The target was a DUF4287 domain-containing protein from Chloroflexota, possibly a single domain of it: MSTRSKGPRGFSEETVRGKTGKSSEEWYALLDAWDAPEKGHTATAKYLRDEHDVDSWWAQSVTVRYEYTRGLRQPPSETDG

The starting antibody Fv, numbered sequentially along each chain: VH: QVQLVQSGAEVKKPGSSVKVSCKASGGTFNNHAISWVRQAPGQGLEWMGWIFFVSGVTNYAQKFQGRVIITADESSNTAYMELNSLKSEDTAVYYCAKGVYEPDPDDPGVRKAAGMIWGQGTMVTVSS VL: DIVLTQTPLSLPVSLGDQASISCRSSQSLLNDDGNNVLHWYLQKPGQSPKLLIYKASNRFSGVPDRFSGSGSGTDFTLKISRVEAEDLGVYFCSQTYQPPPYTFGAGTKLELK

A model of the two together, with the target as the first chain:
Amino acid sequence: MSTRSKGPRGFSEETVRGKTGKSSEEWYALLDAWDAPEKGHTATAKYLRDEHDVDSWWAQSVTVRYEYTRGLRQPPSETDG
Amino acid sequence: QVQLVQSGAEVKKPGSSVKVSCKASGGTFNNHAISWVRQAPGQGLEWMGWIFFVSGVTNYAQKFQGRVIITADESSNTAYMELNSLKSEDTAVYYCAKGVYEPDPDDPGVRKAAGMIWGQGTMVTVSS
Amino acid sequence: DIVLTQTPLSLPVSLGDQASISCRSSQSLLNDDGNNVLHWYLQKPGQSPKLLIYKASNRFSGVPDRFSGSGSGTDFTLKISRVEAEDLGVYFCSQTYQPPPYTFGAGTKLELK
Repeated sequence: MSTRSKGPRGFSEETVRGKTGKSSEEWYALLDAWDAPEKGHTATAKYLRDEHDVDSWWAQSVTVRYEYTRGLRQPPSETDG
Repeated sequence: QVQLVQSGAEVKKPGSSVKVSCKASGGTFNNHAISWVRQAPGQGLEWMGWIFFVSGVTNYAQKFQGRVIITADESSNTAYMELNSLKSEDTAVYYCAKGVYEPDPDDPGVRKAAGMIWGQGTMVTVSS
Repeated sequence: DIVLTQTPLSLPVSLGDQASISCRSSQSLLNDDGNNVLHWYLQKPGQSPKLLIYKASNRFSGVPDRFSGSGSGTDFTLKISRVEAEDLGVYFCSQTYQPPPYTFGAGTKLELK
């Protein structure tokens, strides 16, 4: 059974690494260490773009997926609770 | 909802170590930072460090760097704080505290970091 | 490290009074996401701190609406519109500005006259 990674917006981990230089899990650990939940969405996307040279679209995508994975963002069809 | 339950009071001699546990009940630590904060008798609160539970990454206050070790055990839903080379000035109540997320009223479906909820505290007394 | 200075350190009140507690930060607590990362806690005797207000002005779930927070940048205020007996204790402000360490004010003891 192939284990699909939890890359941003459903892209494969091969694509994420090719476009950003790291796997999703590597990015998430780096964002945890940086305390991204305290920093917020705007700062997180900027940090990836400015400090790690991630393309603007991919910086946004990694940020949004991180937020979903950490429970900072809920899918549009899901209610609180 | 989630409750943080800490291990019991300890009496220690100078030069020894203490390890305090903090277990989540009715919820999980996984996606959150867990801080350790102490309060010496009659004094204020002092942040010691945190661990981001799922990734295991830590951040320690400079004062405690080299003496504190904060760890997480995902299988038991428990965080630990170990303080080494104890001195009498380390006599304090030690708290674990979990970061919480609250809904953002300006952006539906988004939650933001929102302070902490605290365990009951563990008294550690260091005396010769 | 960011120093938080609370005033007053002791605030004697009668039940039903309005109370106001100040917290001043040695630097701005407004982060890049537009949030003032200043929080308020109440610690009753023999208890752990309990979160009241997060990010300057947001009441935590279950906190009565007689508690309100205001301020921005370096100057913050907690107000209690009508003090009740259950409100007595020590109030701490706390900051979570990055990078750590997180710090706390020295506390304001709200006590009966």

All structures and binding outcomes here are computer predictions, not measurements.

## Candidate 1

Four changes were made in VH: F to R at position 52, S to K at 55, V to M at 57 and Y to F at 101. Predicted binding was much weaker than for the starting design, which remained the template. In CDR-H2, F52 had rested against target D32, P37 and R70, S55 had hydrogen-bonded to target D32, and V57 had touched target A33. In CDR-H3, Y101 had met target P37 and L72. The candidate could not be placed reliably, and no single change could be blamed.

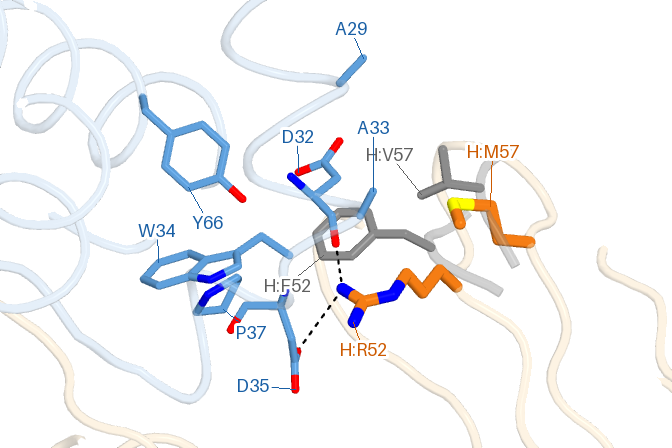
VH F to R at 52 and V to M at 57 near target D32, A33 and P37, with old side chains gray, new ones orange and target residues blue. In every panel, a dashed line is a polar contact in that particular model; some don't hold up in repeat predictions, and the text doesn't count them.

## Candidate 2

VH position 52 alone went from F to Q. This was predicted to destabilize the complex greatly, leaving no dependable structure. Flexible, polar glutamine probably could not replace the broad ring lying against target D32, P37 and R70.

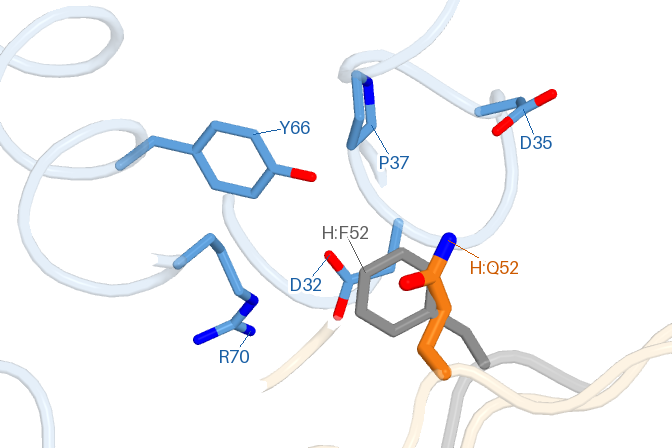
VH F to Q at 52, with target D32, P37 and R70.

## Candidate 3

CDR-H3 of VH took V to M at position 110, R to S at 111 and A to F at 113. Predicted binding fell sharply. R111 had formed a backbone hydrogen bond with target L72 and a salt bridge with target D80, while A113 had touched target E38. Serine's short reach or phenylalanine's bulk may have mattered, but the new arrangement was unresolved.

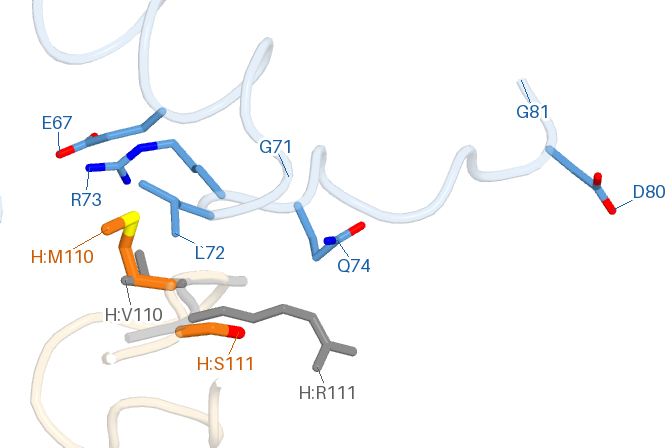
VH R to S at 111 and V to M at 110, with target L72, R73 and D80.

## Candidate 4

VH Y to W at position 101 and P to F at 103 were combined with VL T to D at 96. The complex was predicted to be far less stable, and its geometry was uncertain. VL T96, in CDR-L3, had hydrogen-bonded to target E38. Aspartate would put like charges together there, though the larger VH rings could also have contributed.

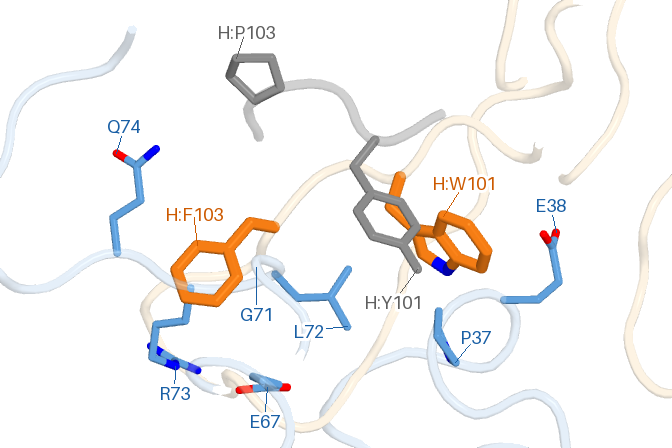
VH Y to W at 101 and P to F at 103, overlaid on the template's pose near target P37 and L72.

## Candidate 5

The changes were VH Y to F at position 101 and G to R at 109, with VL N to E at 31 and Y to F at 102. Predicted binding was much weaker, without a trustworthy pose. VH G109 had paired backbones with target Q74, and VL N31 had hydrogen-bonded to the backbone of target E38. VL Y102 had bonded to target D35 through a hydroxyl that phenylalanine lacks. Any of these bonds might have suffered.

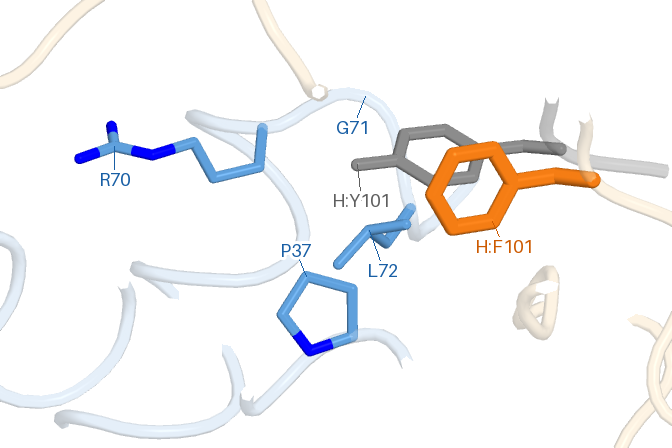
VH Y to F at 101, with target P37, R70 and L72.

## Candidate 6

VH V to Y at position 57 and V to D at 110 accompanied VL Q to G at 98. Together they were predicted to destabilize the complex severely. Glycine removed the VL side chain that had hydrogen-bonded to target D35 and lain along E38 and K39, and tyrosine may have crowded target A33. No reliable structure was available to check either idea.

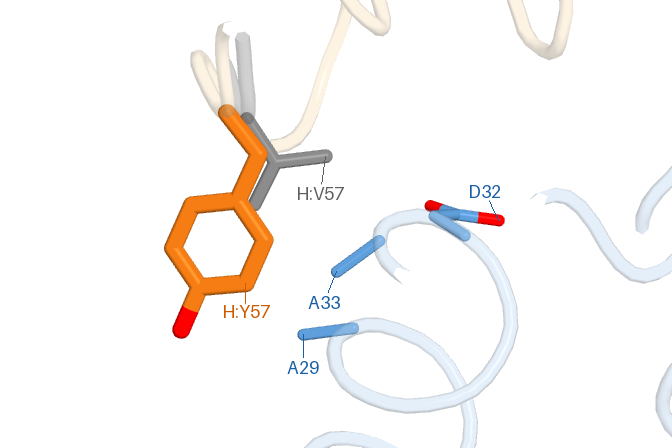
VH V to Y at 57, overlaid on the template's pose beside target A29, D32 and A33.

## Candidate 7

VH received F to R at position 52, V to D at 54, G to T at 109 and V to D at 110. Predicted binding dropped steeply, with no settled pose. The ring at 52 was gone, and both valines, which had only grazed the target, became acids. VH D54 may have been repelled by nearby target D32.

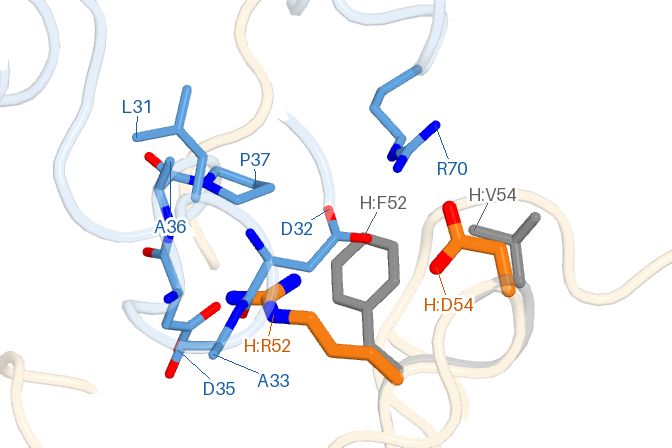
VH F to R at 52 and V to D at 54, overlaid on the template's pose near target D32, P37 and R70.

## Candidate 8

The sole change was P to F at VH position 103. Predicted binding was far weaker. Contacts did not explain this, since P103 had no consistent contact with the target and the candidate could not be positioned reliably. Proline restricts the backbone and may have held CDR-H3 in shape.

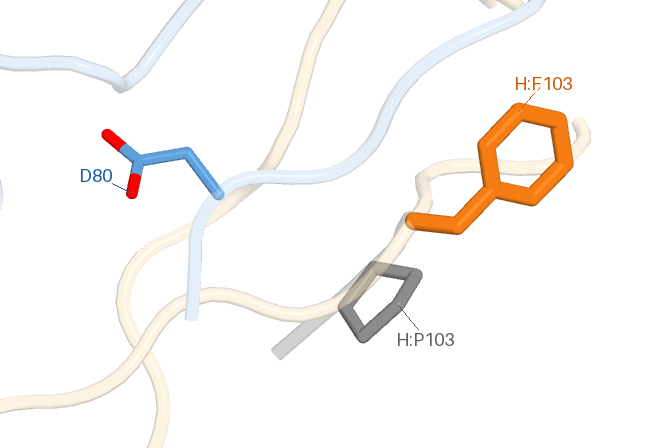
VH P to F at 103, with target D80.

## Candidate 9

VH S to R at position 55 and R to K at 111 were joined by VL Y to S at 102. A large destabilization was predicted, and the pose was uncertain. VH S55 and VL Y102 had hydrogen-bonded to target D32 and D35, respectively. Arginine may have been too long for the first site and serine too short for the second.

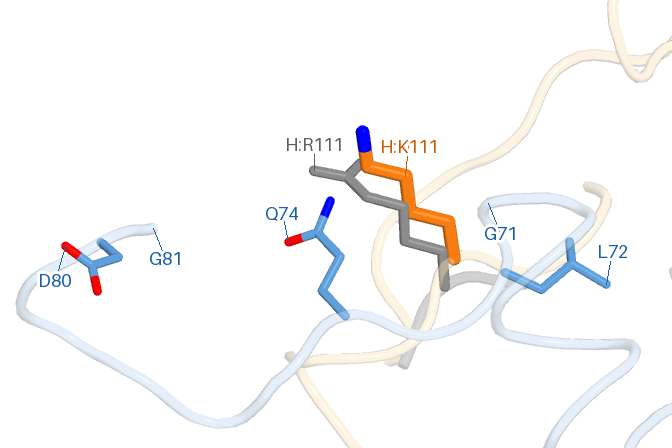
VH R to K at 111, with target L72, Q74 and D80.

## Candidate 10

In CDR-H1, VH position 31 went from N to E. Predicted binding was weaker. Like asparagine, glutamate lay against target R70, and it also touched G71, but no salt bridge appeared. VH Y101 gained contact with target G71 while VH F52 lost contact with R70, a shift that may have outweighed any charge attraction.

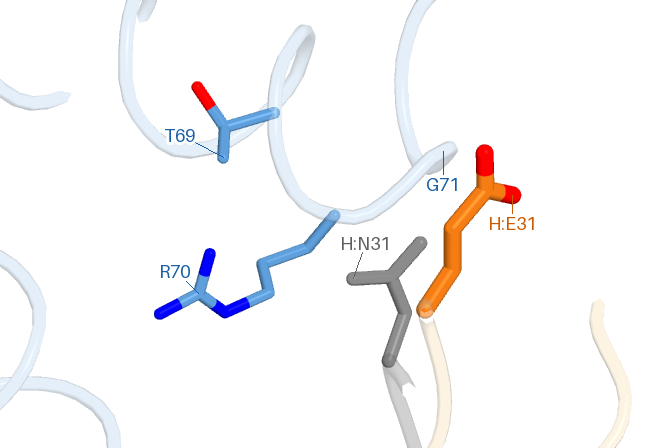
VH N to E at 31, with target T69, R70 and G71.

## Candidate 11

VH took N to I at position 31, V to T at 57, P to L at 103 and A to P at 113. The set was predicted to destabilize the complex strongly. The old residues at 31, 57 and 113 had touched target R70, A33 and E38, respectively, and the new contacts could not be established. Removing one proline and adding another may have reshaped CDR-H3.

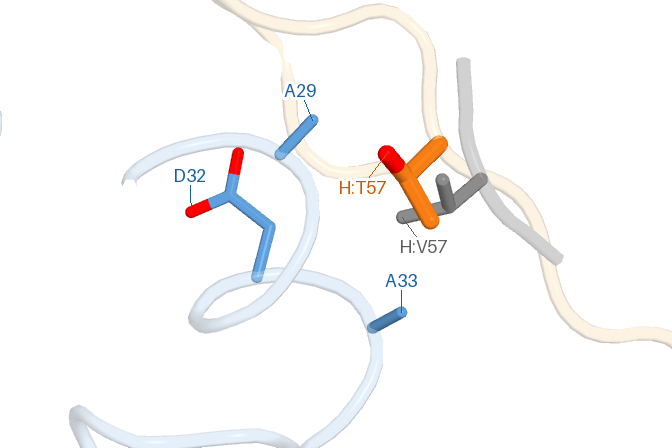
VH V to T at 57, with target A29, D32 and A33.

## Candidate 12

VH position 31 was changed from N to W. Predicted binding weakened, so the starting design was still the template. The model offered no dependable placement. Since glutamate had also done worse, the spot beside target R70 seemed to suit a compact, neutral side chain.

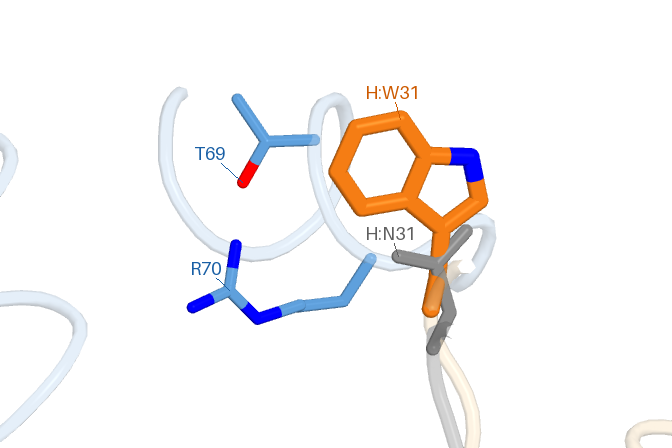
VH N to W at 31, with target T69 and R70.

## Candidate 13

In CDR-L3, VL position 99 went from P to G. Predicted binding was stronger, and this became the template. Proline had made no regular contact and glycine only brushed target D35 and K39, but other contacts shifted. VL P100 met target D35 as VL Q98 let go of it. In CDR-L1, VL D32 reached target T42, and VL D33 hydrogen-bonded to the backbone of target H41. A more flexible loop plausibly let VL settle better.

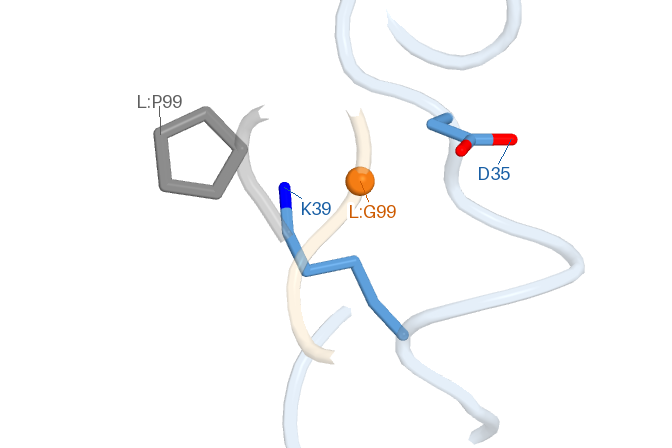
VL P to G at 99 near target D35 and K39, with the old binder overlaid on the new pose.

## Candidate 14

Three VH changes were tried: F to Y at position 52, G to R at 99 and Y to N at 101. They were predicted to stabilize the complex greatly, and all were carried forward.

Y52 kept the ring against target D32 and P37, lost contact with R70 and added a hydrogen bond to D35. Where glycine had made no lasting contact, R99 lay against target P37 and formed salt bridges with D35 and E38, placing positive charge between the acids. N101 traded contact with target P37 and L72 for hydrogen bonds to the backbone of R70 and G71. Elsewhere, VH V57 reached target A29 and VH A113 left target E38. The gain could not be divided among the changes.

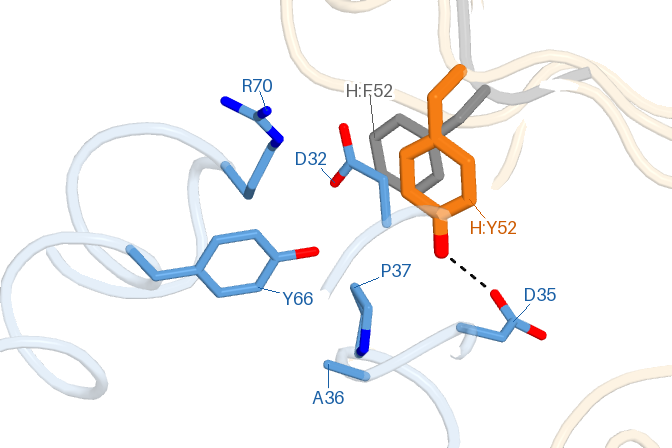
VH F to Y at 52, with target D32, D35, P37 and R70.

## Candidate 15

VH N to K at position 31, V to P at 57 and R to K at 99 came with VL N to Q at 31. Predicted binding was much weaker, and the template was kept. VH K99 retained the salt bridges but no longer touched target P37. VH K31 lost a hydrogen bond to the target T69 backbone and brought positive charge close to R70. VH P57 gave up target A29 and D32. Although VL Q31 rested against target K39, VL D32 and D33 lost contacts along target G40 to T42. These losses probably added up.

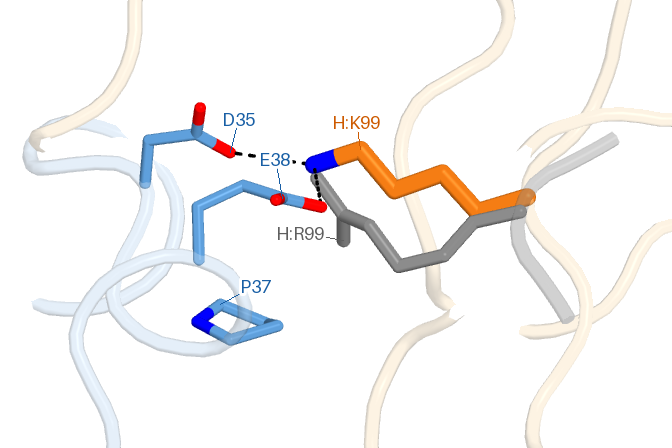
VH R to K at 99, with target D35, P37 and E38.

## Candidate 16

VH received H to N at position 32, F to P at 53, V to I at 54 and R to Y at 111. Predicted binding strengthened, making this the new template. I54 reached target R70, which valine had not done consistently, and VH S55 gained contact with target A29. Y111 preserved the backbone bond to target L72 and the contacts with L72 and Q74, suggesting that positive charge was dispensable there. Positions 32 and 53 made no persistent contact before or after, so any effect was probably indirect. No change was tested alone.

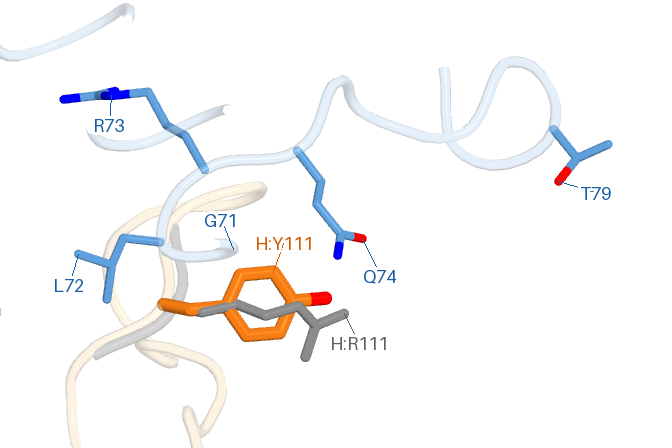
VH R to Y at 111, with target L72, R73 and Q74.

## Candidate 17

The VH changes were Y to H at position 52, S to V at 55 and Y to Q at 111. They were predicted to destabilize the complex markedly and were discarded. H52 hydrogen-bonded to target D32 and touched R70, but lost D35 and P37. V55, lacking a hydroxyl, could not keep serine's bond to target D32. VH I54 and V57 also lost contacts. Q111 retained its predecessor's contacts, so the damage more likely lay in CDR-H2.

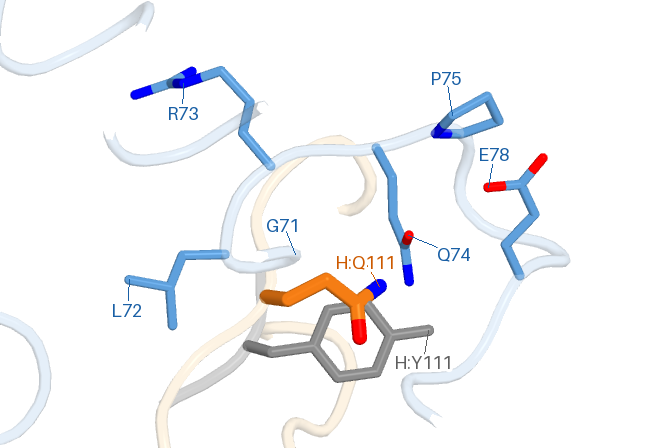
VH Y to Q at 111, with target G71, L72 and Q74.

## The resulting design

Candidate 16 was the best overall, combining its changes with those of candidates 13 and 14. Its interface was modelled confidently, and its predicted binding was far stronger than at the start.

Its sequence: VH: QVQLVQSGAEVKKPGSSVKVSCKASGGTFNNNAISWVRQAPGQGLEWMGWIYPISGVTNYAQKFQGRVIITADESSNTAYMELNSLKSEDTAVYYCAKRVNEPDPDDPGVYKAAGMIWGQGTMVTVSS VL: DIVLTQTPLSLPVSLGDQASISCRSSQSLLNDDGNNVLHWYLQKPGQSPKLLIYKASNRFSGVPDRFSGSGSGTDFTLKISRVEAEDLGVYFCSQTYQGPPYTFGAGTKLELK

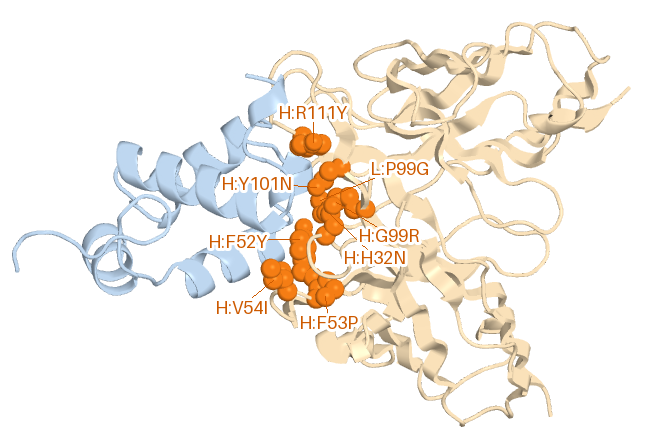
The whole final complex, with the target pale blue, the binder pale orange and side chains that differ from the start as orange spheres.

## What the predictions favor

At the target's acidic helix and loop, the predictions favored hydrogen-bond donors and well-placed positive charge: VH S55 for D32, VH Y52 and VL Y102 for D35, VL T96 for E38, and VH R99 bridging D35 and E38. Target P37 suited a large aromatic ring at VH 52, while VH W50 and V57 covered target A33. Some of these preferences rest on grouped changes or on residues never varied.

Target R70 to Q74 was held largely through its backbone, by VH N101, G109 and Y111, with neutral VH N31 and I54 beside R70. VL D32 and D33 engaged target G40 to T42. Loop shape also appeared to count, with glycine favored at VL 99 and proline at VH 103.

The clearest things to avoid, each tested alone, were glutamine at VH 52, phenylalanine at VH 103, and glutamate or tryptophan at VH 31. More tentatively, the predictions argued against removing the hydroxyls that meet target D32 and D35, or placing like charges beside target E38 or R70.